# A nanobody against a thiamin-binding domain protein

The target was the thiamin pyrophosphokinase thiamin-binding domain-containing protein from Candidatus Atribacteria bacterium 4572_76.

Target sequence: MTAFIKEPGLEMGIIEREKIFFRKIGAGLSLIPLDEKVSGVTITGCKYSLEAGSLLRYKTRGISNIIEQEKAVITVENGLLSYVLNNDISSSTIPD

Starting nanobody, numbered sequentially: QVQLQESGGGLVQAGGSLRLSCAASGRLSDFRNVGWFRQAPGKEREFVAAIEWSSGSTYDADSVKGRFAISRDNAKNTVYLQMNSLKPEDTAVYYCAAQGYNAYYDSAEFYQYWGQGTQVTVSS

The two are predicted to dock like this:
């Protein structure tokens, strides 16, 4: 069972293997490791991609992302991630 | 996938200047940070400078602060490293690198894409 929390404009949950976001273009997406190291992380459909990379719990600087495609996919090979999805449009104003 | 290619390395006298360039096959604006690292013989790869693409904010290693400057050209999809007041200890292979989601701009382990490197040799 995948646990998640929904508030207006905010969704939170846990990713064990895969999470797919549909129709969330412009939403802010933050990934937060629940283990000391989460590995094999692949991010597609977002402004910033990751290809089988690692995320460290003790290194939290700059963990936000923006969904840019109708389908955004996060996969994880080892460890647990939590996510925070913010549908507040403010994330779409990040300058180039 | 992005391919990074450095150019501009060479032999230069101490006190001289070089400008390194890094060209990319894909949009550098798709990355959070683009940076330069260097590796001298027998030493570990060392952070030199990075630029956060969206903001233009720059970061320099203490060993090169005031002498080296990283910059970008969005239209040319290129990042540069201007190297002034060069010293023999700056002799190294210089690598361009890019990181996507991770924002650890000074940690080589979190850069996903790397160039082949360009040799900079500073003679005394």
């Amino acid at each position: 069972m995948t646990a998640f929390i929904k508030e207006p404009g905010l969704e939170m949950g846990i990713i064990e293997r895969e999470k797919i976001f549909f129709r969330k273009i412009g939403a802010g997406l933050s990934l937060i490791p629940l283990d000391e190291k989460v590995s094999g992380v692949t991010i597609t459909g977002c402004k910033y991609s990751l290809e089988a990379g690692s995320l460290l719990r003790y290194k939290t600087r700059g963990i936000s992302n923006i969904i840019e495609q109708e389908k955004a996919v996060i996969t994880v090979e080892n460890g647990l991630l939590s996510y925070v999805l913010n549908n507040d449009i403010s994330s779409s104003t990040i300058p180039d | 996938q992005v391919q990074l290619q450095e150019s501009g390395g060479g032999l230069v006298q101490a006190g001289g200047s070089l400008r390194l360039s890094c060209a990319a096959s894909g949009r550098l604006s798709d990355f959070r940070n683009v940076g330069w690292f260097r590796q001298a013989p027998g030493k570990e790869r060392e952070f030199v400078a990075a630029i956060e693409w969206s903001s233009g904010s720059t970061y320099d290693a203490d060993s090169v602060k005031g002498r080296f400057a990283i910059s970008r050209d969005n239209a040319k999809n290129t990042v540069y490293l201007q190297m002034n007041s060069l010293k023999p200890e700056d002799t190294a292979v210089y690598y361009c690198a890019a990181q996507g989601y991770n924002a650890y701009y000074d940690s080589a382990e979190f850069y996903q894409y790397w160039g082949q490197g360009t040799q900079v040799t500073v003679s005394s």

Every structure and binding outcome described here was computed, not measured.

## The middle of CDR3

In round 1, replacing binder Ser107 with Asp was predicted to be favorable for binding. The serine had only grazed target Lys59, whereas the aspartate formed a salt bridge with it. Pairing opposite charges probably explained the gain, and this design became the running best.

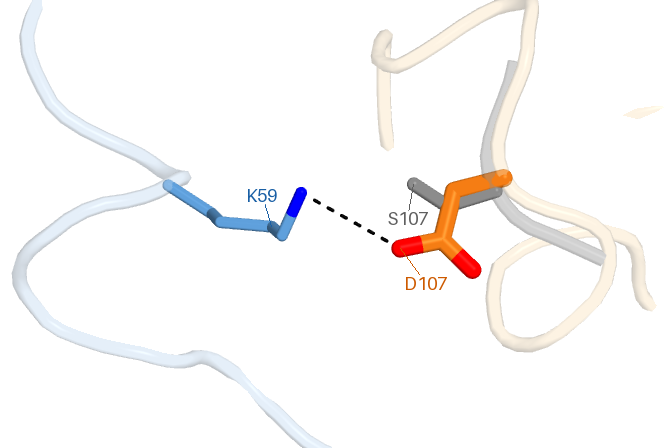
Ser107 to Asp beside target Lys59, with the old side chain gray, the new one orange and target residues blue. Here and below, any dashes link polar atoms that lie close in one sampled model; some don't hold up in repeat predictions, and the text doesn't count them.

In round 2, the binder with Gln99 to Gly, Tyr101 to Phe and Glu109 to Val was predicted to underperform the running best badly. No reliable pose emerged. Only Tyr101 had made steady contacts: it packed against target Ile43, Tyr48, Leu50, Leu55, Ile63 and Asn65, paired its backbone with Ser49, and hydrogen-bonded to the Ile63 backbone. That made it the likeliest source of the loss, though not a proven one.

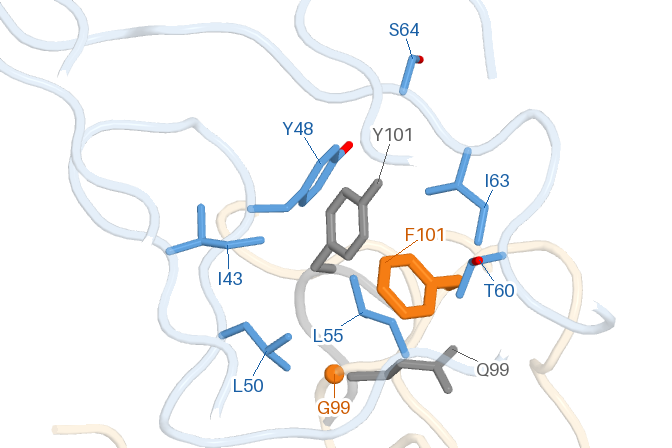
Tyr101 to Phe and Gln99 to Gly, overlaid on the earlier pose near target Ile43, Tyr48 and Ile63.

In round 3, Tyr101 to Leu, Asn102 to Leu and Tyr104 to Trp made predicted binding much weaker. The complex could not be modelled with confidence. Leucine lacks the ring and hydroxyl of Tyr101, and tryptophan is bulkier than the Tyr104 that had rested on target Lys59. Asn102 had made only glancing contacts.

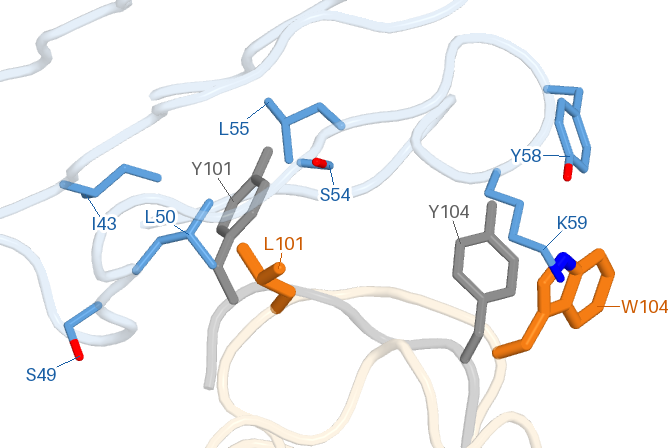
Tyr101 to Leu and Tyr104 to Trp, overlaid on the earlier pose near target Ile43, Leu55 and Lys59.

In round 4, Tyr101 to Phe alone was computed to be strongly unfavorable, leaving no dependable pose. Phenylalanine keeps the ring but drops the hydroxyl, so this version of the binder seemed to need the hydrogen bond to the target's Ile63 backbone.

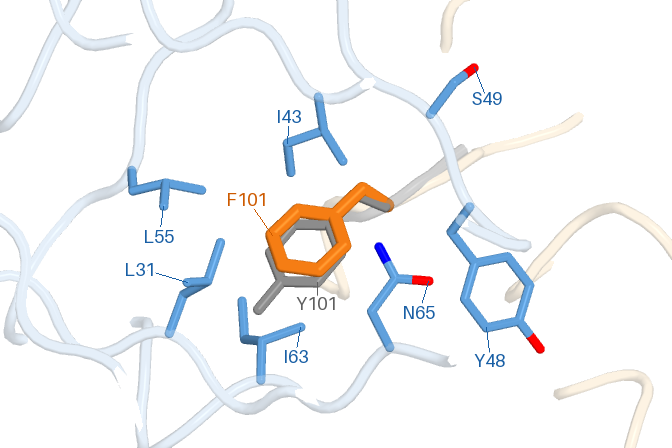
Tyr101 to Phe among target Leu31, Ile43, Tyr48, Leu55 and Ile63.

## CDR1 and the flanks of CDR3

In round 5, the binder with Asp30 to Trp fell far short of the running best in predicted binding. Its placement became uncertain, although Asp30 had only brushed target Lys47 and Tyr48. Those light contacts did not explain so large a loss.

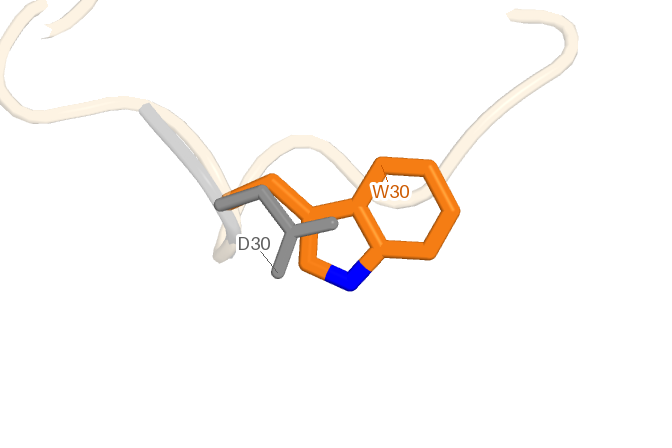
Asp30 to Trp, with no target residue close enough to be drawn.

In round 6, Phe31 to Thr, Glu52 to Arg and Tyr104 to Met sharply weakened modelled binding. No convincing complex formed. Phe31 had lightly touched target Tyr48, Glu52 had lacked a steady partner, and Tyr104 had packed on target Lys59. Losing aromatic rings or reversing a charge could each have mattered.

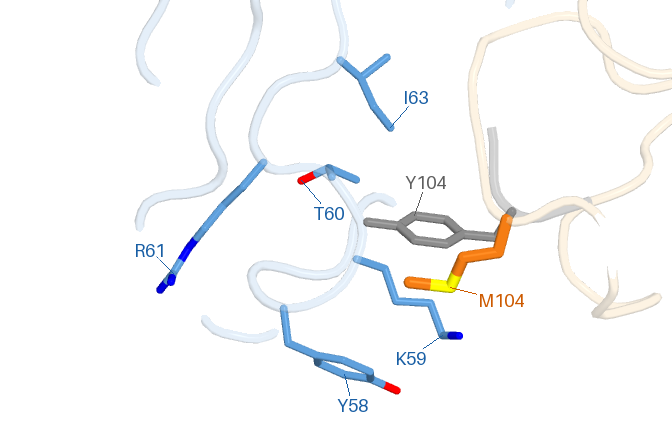
Tyr104 to Met, overlaid on the earlier pose near target Tyr58, Lys59 and Arg61.

In round 7, Phe31 to Tyr, Tyr101 to Asp and Phe110 to Lys were together predicted to be very unfavorable. The pose was unresolved. Besides adding a hydroxyl at 31, the set put charges where rings had packed: Tyr101 in the largely hydrophobic patch around target Ile43, and Phe110 on target Leu56. Such surfaces generally suit charged groups poorly.

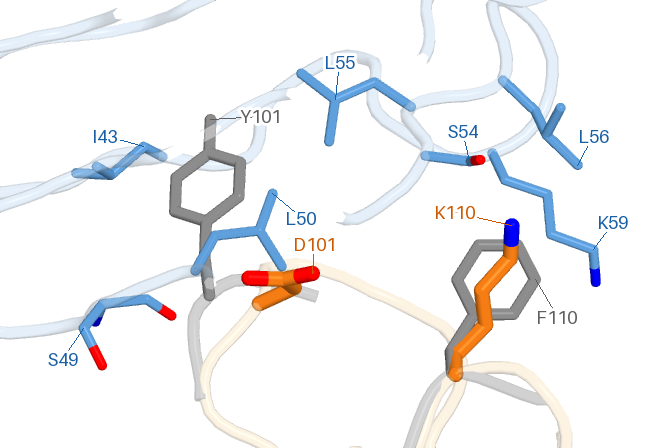
Tyr101 to Asp and Phe110 to Lys, overlaid on the earlier pose near target Ile43, Leu50 and Leu56.

In round 8, the binder with Tyr101 to Met, Ala103 to Gly and Asp107 to Leu was expected to bind far less well than the running best. It had no trustworthy pose. Ala103 had made no steady contact, but methionine could not supply the Tyr101 hydroxyl, and leucine could not form the salt bridge with target Lys59.

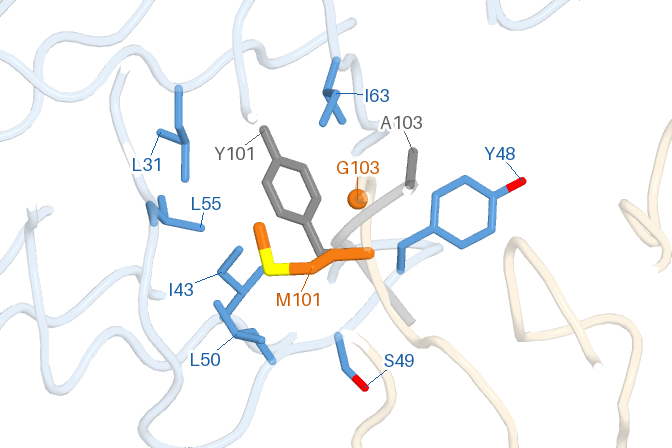
Tyr101 to Met and Ala103 to Gly, overlaid on the earlier pose near target Ile43, Tyr48 and Ile63.

In round 9, Asp30 to Ile, Tyr101 to Phe and Phe110 to Lys made computed binding much weaker, with no settled pose. Phe101 had already sufficed for such a loss in round 4, so little could be learned about the other replacements.

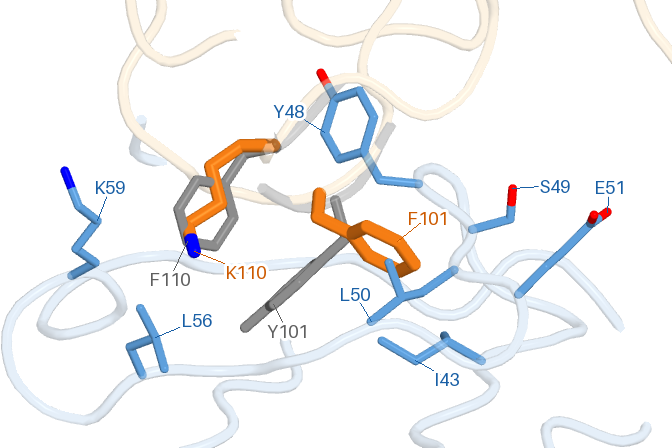
Tyr101 to Phe and Phe110 to Lys, overlaid on the earlier pose near target Tyr48, Leu50 and Leu56.

In round 10, Asn102 to Val, Phe110 to Leu and Tyr113 to Arg were predicted to be highly unfavorable. The model could not place the binder reliably, even with Tyr101 intact. Of the replaced residues, only Phe110 had packed firmly, on target Leu56. Leucine may have covered that surface less well, but its effect was not isolated.

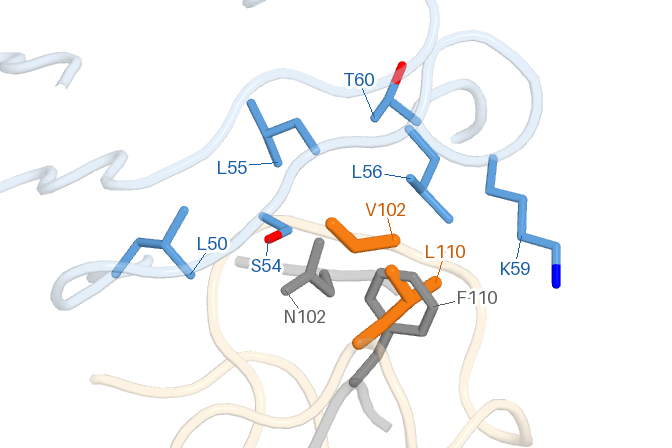
Asn102 to Val and Phe110 to Leu near target Leu50, Leu55 and Leu56.

## The target surface from Tyr48 to Leu55

In round 11, the binder with Ser55 to Gly, Tyr101 to Phe and Glu109 to Val was predicted to outbind the running best by a wide margin. The pose shifted. Phe101 packed on target Tyr48, Leu50 and Ile63 without the tyrosine's hydrogen bonds, and Val109 skimmed target Leu50 through Gly53, where Glu109 had made no steady contact. Binder position 55, in CDR2, had no steady partner before or after.

Elsewhere, the Asp30 backbone gained a hydrogen bond to target Tyr48, Ala103 packed on target Thr60, and Tyr104 on target Leu55. Arg32 lost its hold on target Tyr48 and Ser64, and Phe110 left target Leu56. The new pose apparently made the hydroxyl at 101 dispensable. Round 2 had also combined Phe101 and Val109, but with Gly99 instead of Gly55, so context evidently mattered. All three replacements were carried forward.

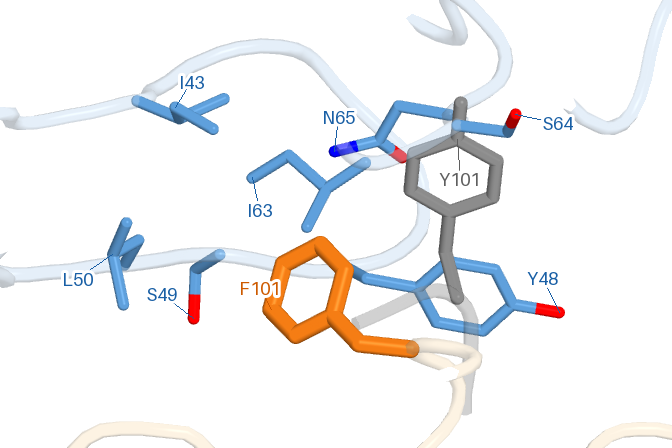
Tyr101 to Phe near target Tyr48, Leu50 and Ile63, with the old binder overlaid on the new pose.

In round 12, Gly100 to Ile, Val109 to Pro and Phe110 to Ser greatly weakened predicted binding. The pose moved again. Ile100 packed on target Tyr48 and Ile63, and Pro109 kept the valine's light contacts. Ser110 traded the phenylalanine's packing on target Leu50, Gly53 and Leu55 for a hydrogen bond to the Ser54 backbone. Phe101 and Asn102 gained contacts, but those newly made by Asp30, Ala103 and Tyr104 in round 11 disappeared. The additions seemingly could not repay these losses.

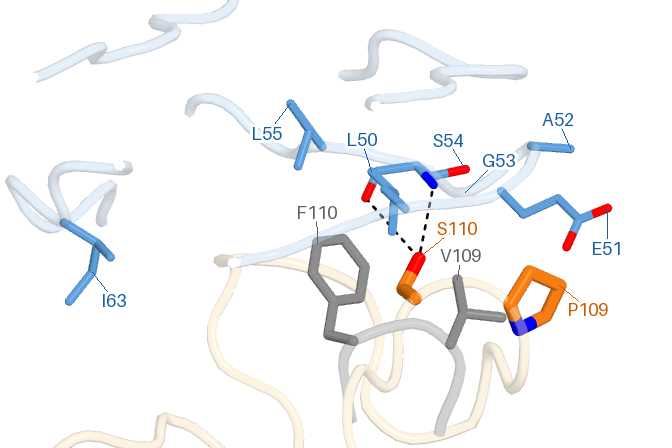
Phe110 to Ser and Val109 to Pro beside target Leu50 through Leu55.

In round 13, Asp30 to Trp, Val109 to Ser and Gln112 to Tyr were computed to be strongly unfavorable. No credible pose remained. In the running best, Asp30 had formed a salt bridge with target Lys47, while Gln112 had packed on target Tyr48 and hydrogen-bonded to the Ser49 backbone. Large aromatics plausibly disrupted these polar contacts, though the change at 109 could also have contributed.

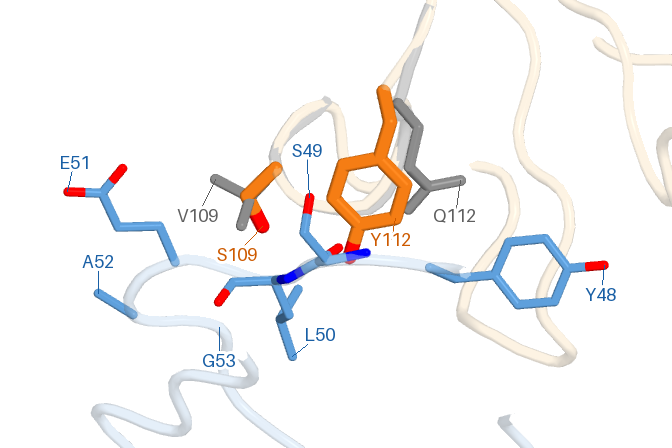
Gln112 to Tyr and Val109 to Ser, overlaid on the earlier pose beside target Tyr48 through Gly53.

## The target loop around Arg61

In round 14, the binder with Ser57 to Thr, Gln99 to Gly and Asn102 to Thr was predicted to outbind the running best. Asn102 had grazed target Gly62 and Ile63, whereas Thr102 packed on target Arg61. Binder positions 57 and 99 made no steady contact in either form. Arg32 gained packing on target Gly62 and hydrogen bonds to the Gly62 and Ser64 backbones, while Phe101 lost packing on target Leu50 and Ile63, and Ala103 left Thr60. A firmer grip on this loop may have outweighed the losses. The set was kept, with no single replacement earning the credit.

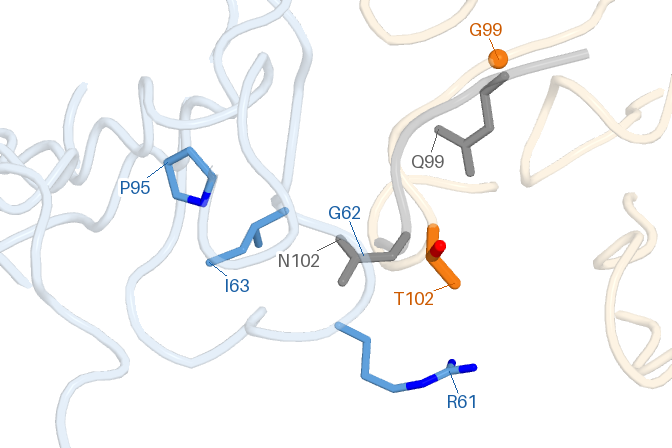
Asn102 to Thr and Gln99 to Gly near target Arg61, Gly62 and Ile63.

In round 15, binder replacements Phe31 to Tyr, Tyr59 to Asp and Thr102 to Asp made modelled binding much weaker. Tyr31 still packed on target Tyr48, but neither aspartate engaged target Arg61, which Thr102 had packed against and Tyr59 had brushed. Arg32 also lost target Gly62 and Ser64. A new salt bridge from binder Asp106 to target Lys59 and renewed Phe101 packing on Ile63 apparently did not compensate.

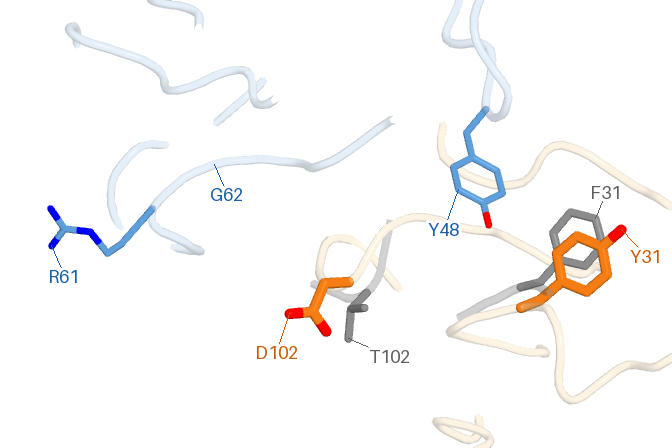
Thr102 to Asp and Phe31 to Tyr near target Tyr48, Arg61 and Gly62.

In round 16, Glu52 to Tyr, Phe101 to Leu and Tyr104 to Trp were predicted to be very unfavorable. The binder could not be placed with confidence. Glu52 had formed a salt bridge with target Arg61, and Phe101 had packed on target Ile43 and Tyr48. Tyr104 had packed on target Leu55 and Lys59 and hydrogen-bonded to the Leu56 backbone. Disturbing any of these could have caused the loss.

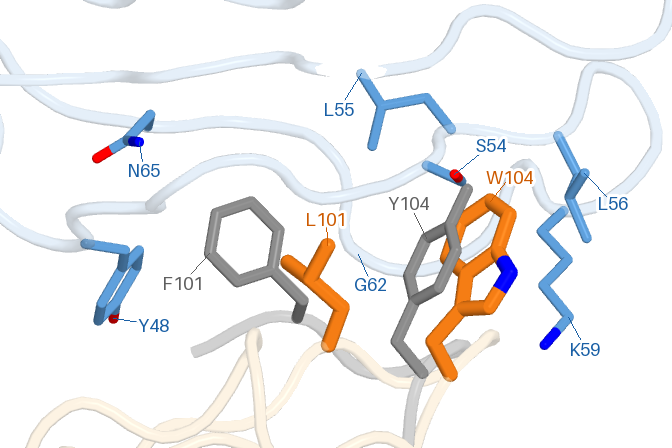
Tyr104 to Trp and Phe101 to Leu, overlaid on the earlier pose near target Tyr48, Leu55 and Lys59.

## The whole interface

The round 14 design was the best overall, with a confidently modelled interface and far better predicted binding than the start. It carried Gly55, Thr57, Gly99, Phe101, Thr102, Asp107 and Val109.

Final sequence: QVQLQESGGGLVQAGGSLRLSCAASGRLSDFRNVGWFRQAPGKEREFVAAIEWSGGTTYDADSVKGRFAISRDNAKNTVYLQMNSLKPEDTAVYYCAAGGFTAYYDDAVFYQYWGQGTQVTVSS

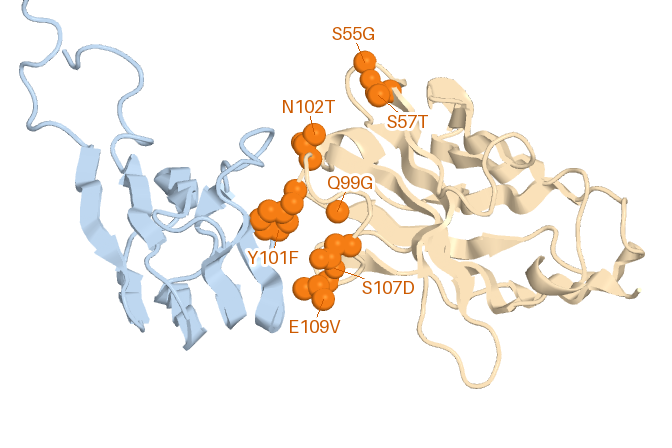
The final complex, with the target pale blue, the binder pale orange and side chains differing from the start as orange spheres.

The predictions favored aromatic binder residues on the target's hydrophobic surface: Phe101 on Ile43 and Tyr48, Phe31 on Tyr48, Phe110 on Leu50, Gly53 and Leu55, and Tyr104 on Leu55 and Lys59. Position 101 needed tyrosine in the original pose and accepted phenylalanine only in the shifted one.

Around these rings, they favored polar anchors: Arg32 bonded to target Gly62 and Ser64, Gln112 to the target's Ser49 backbone, and the Asp30 backbone to target Tyr48. Target Arg61 was met by the charge of Glu52 and the compact side chain of Thr102. Asp107 helped early, although its salt bridge was not among the final contacts.

The predictions disfavored Trp30 and every design that placed a non-aromatic residue at 101 or 110 or replaced Tyr104. Adding aspartates near target Arg61 did not guarantee salt bridges. Most of these warnings came from combined replacements, so they apply less certainly to any one position.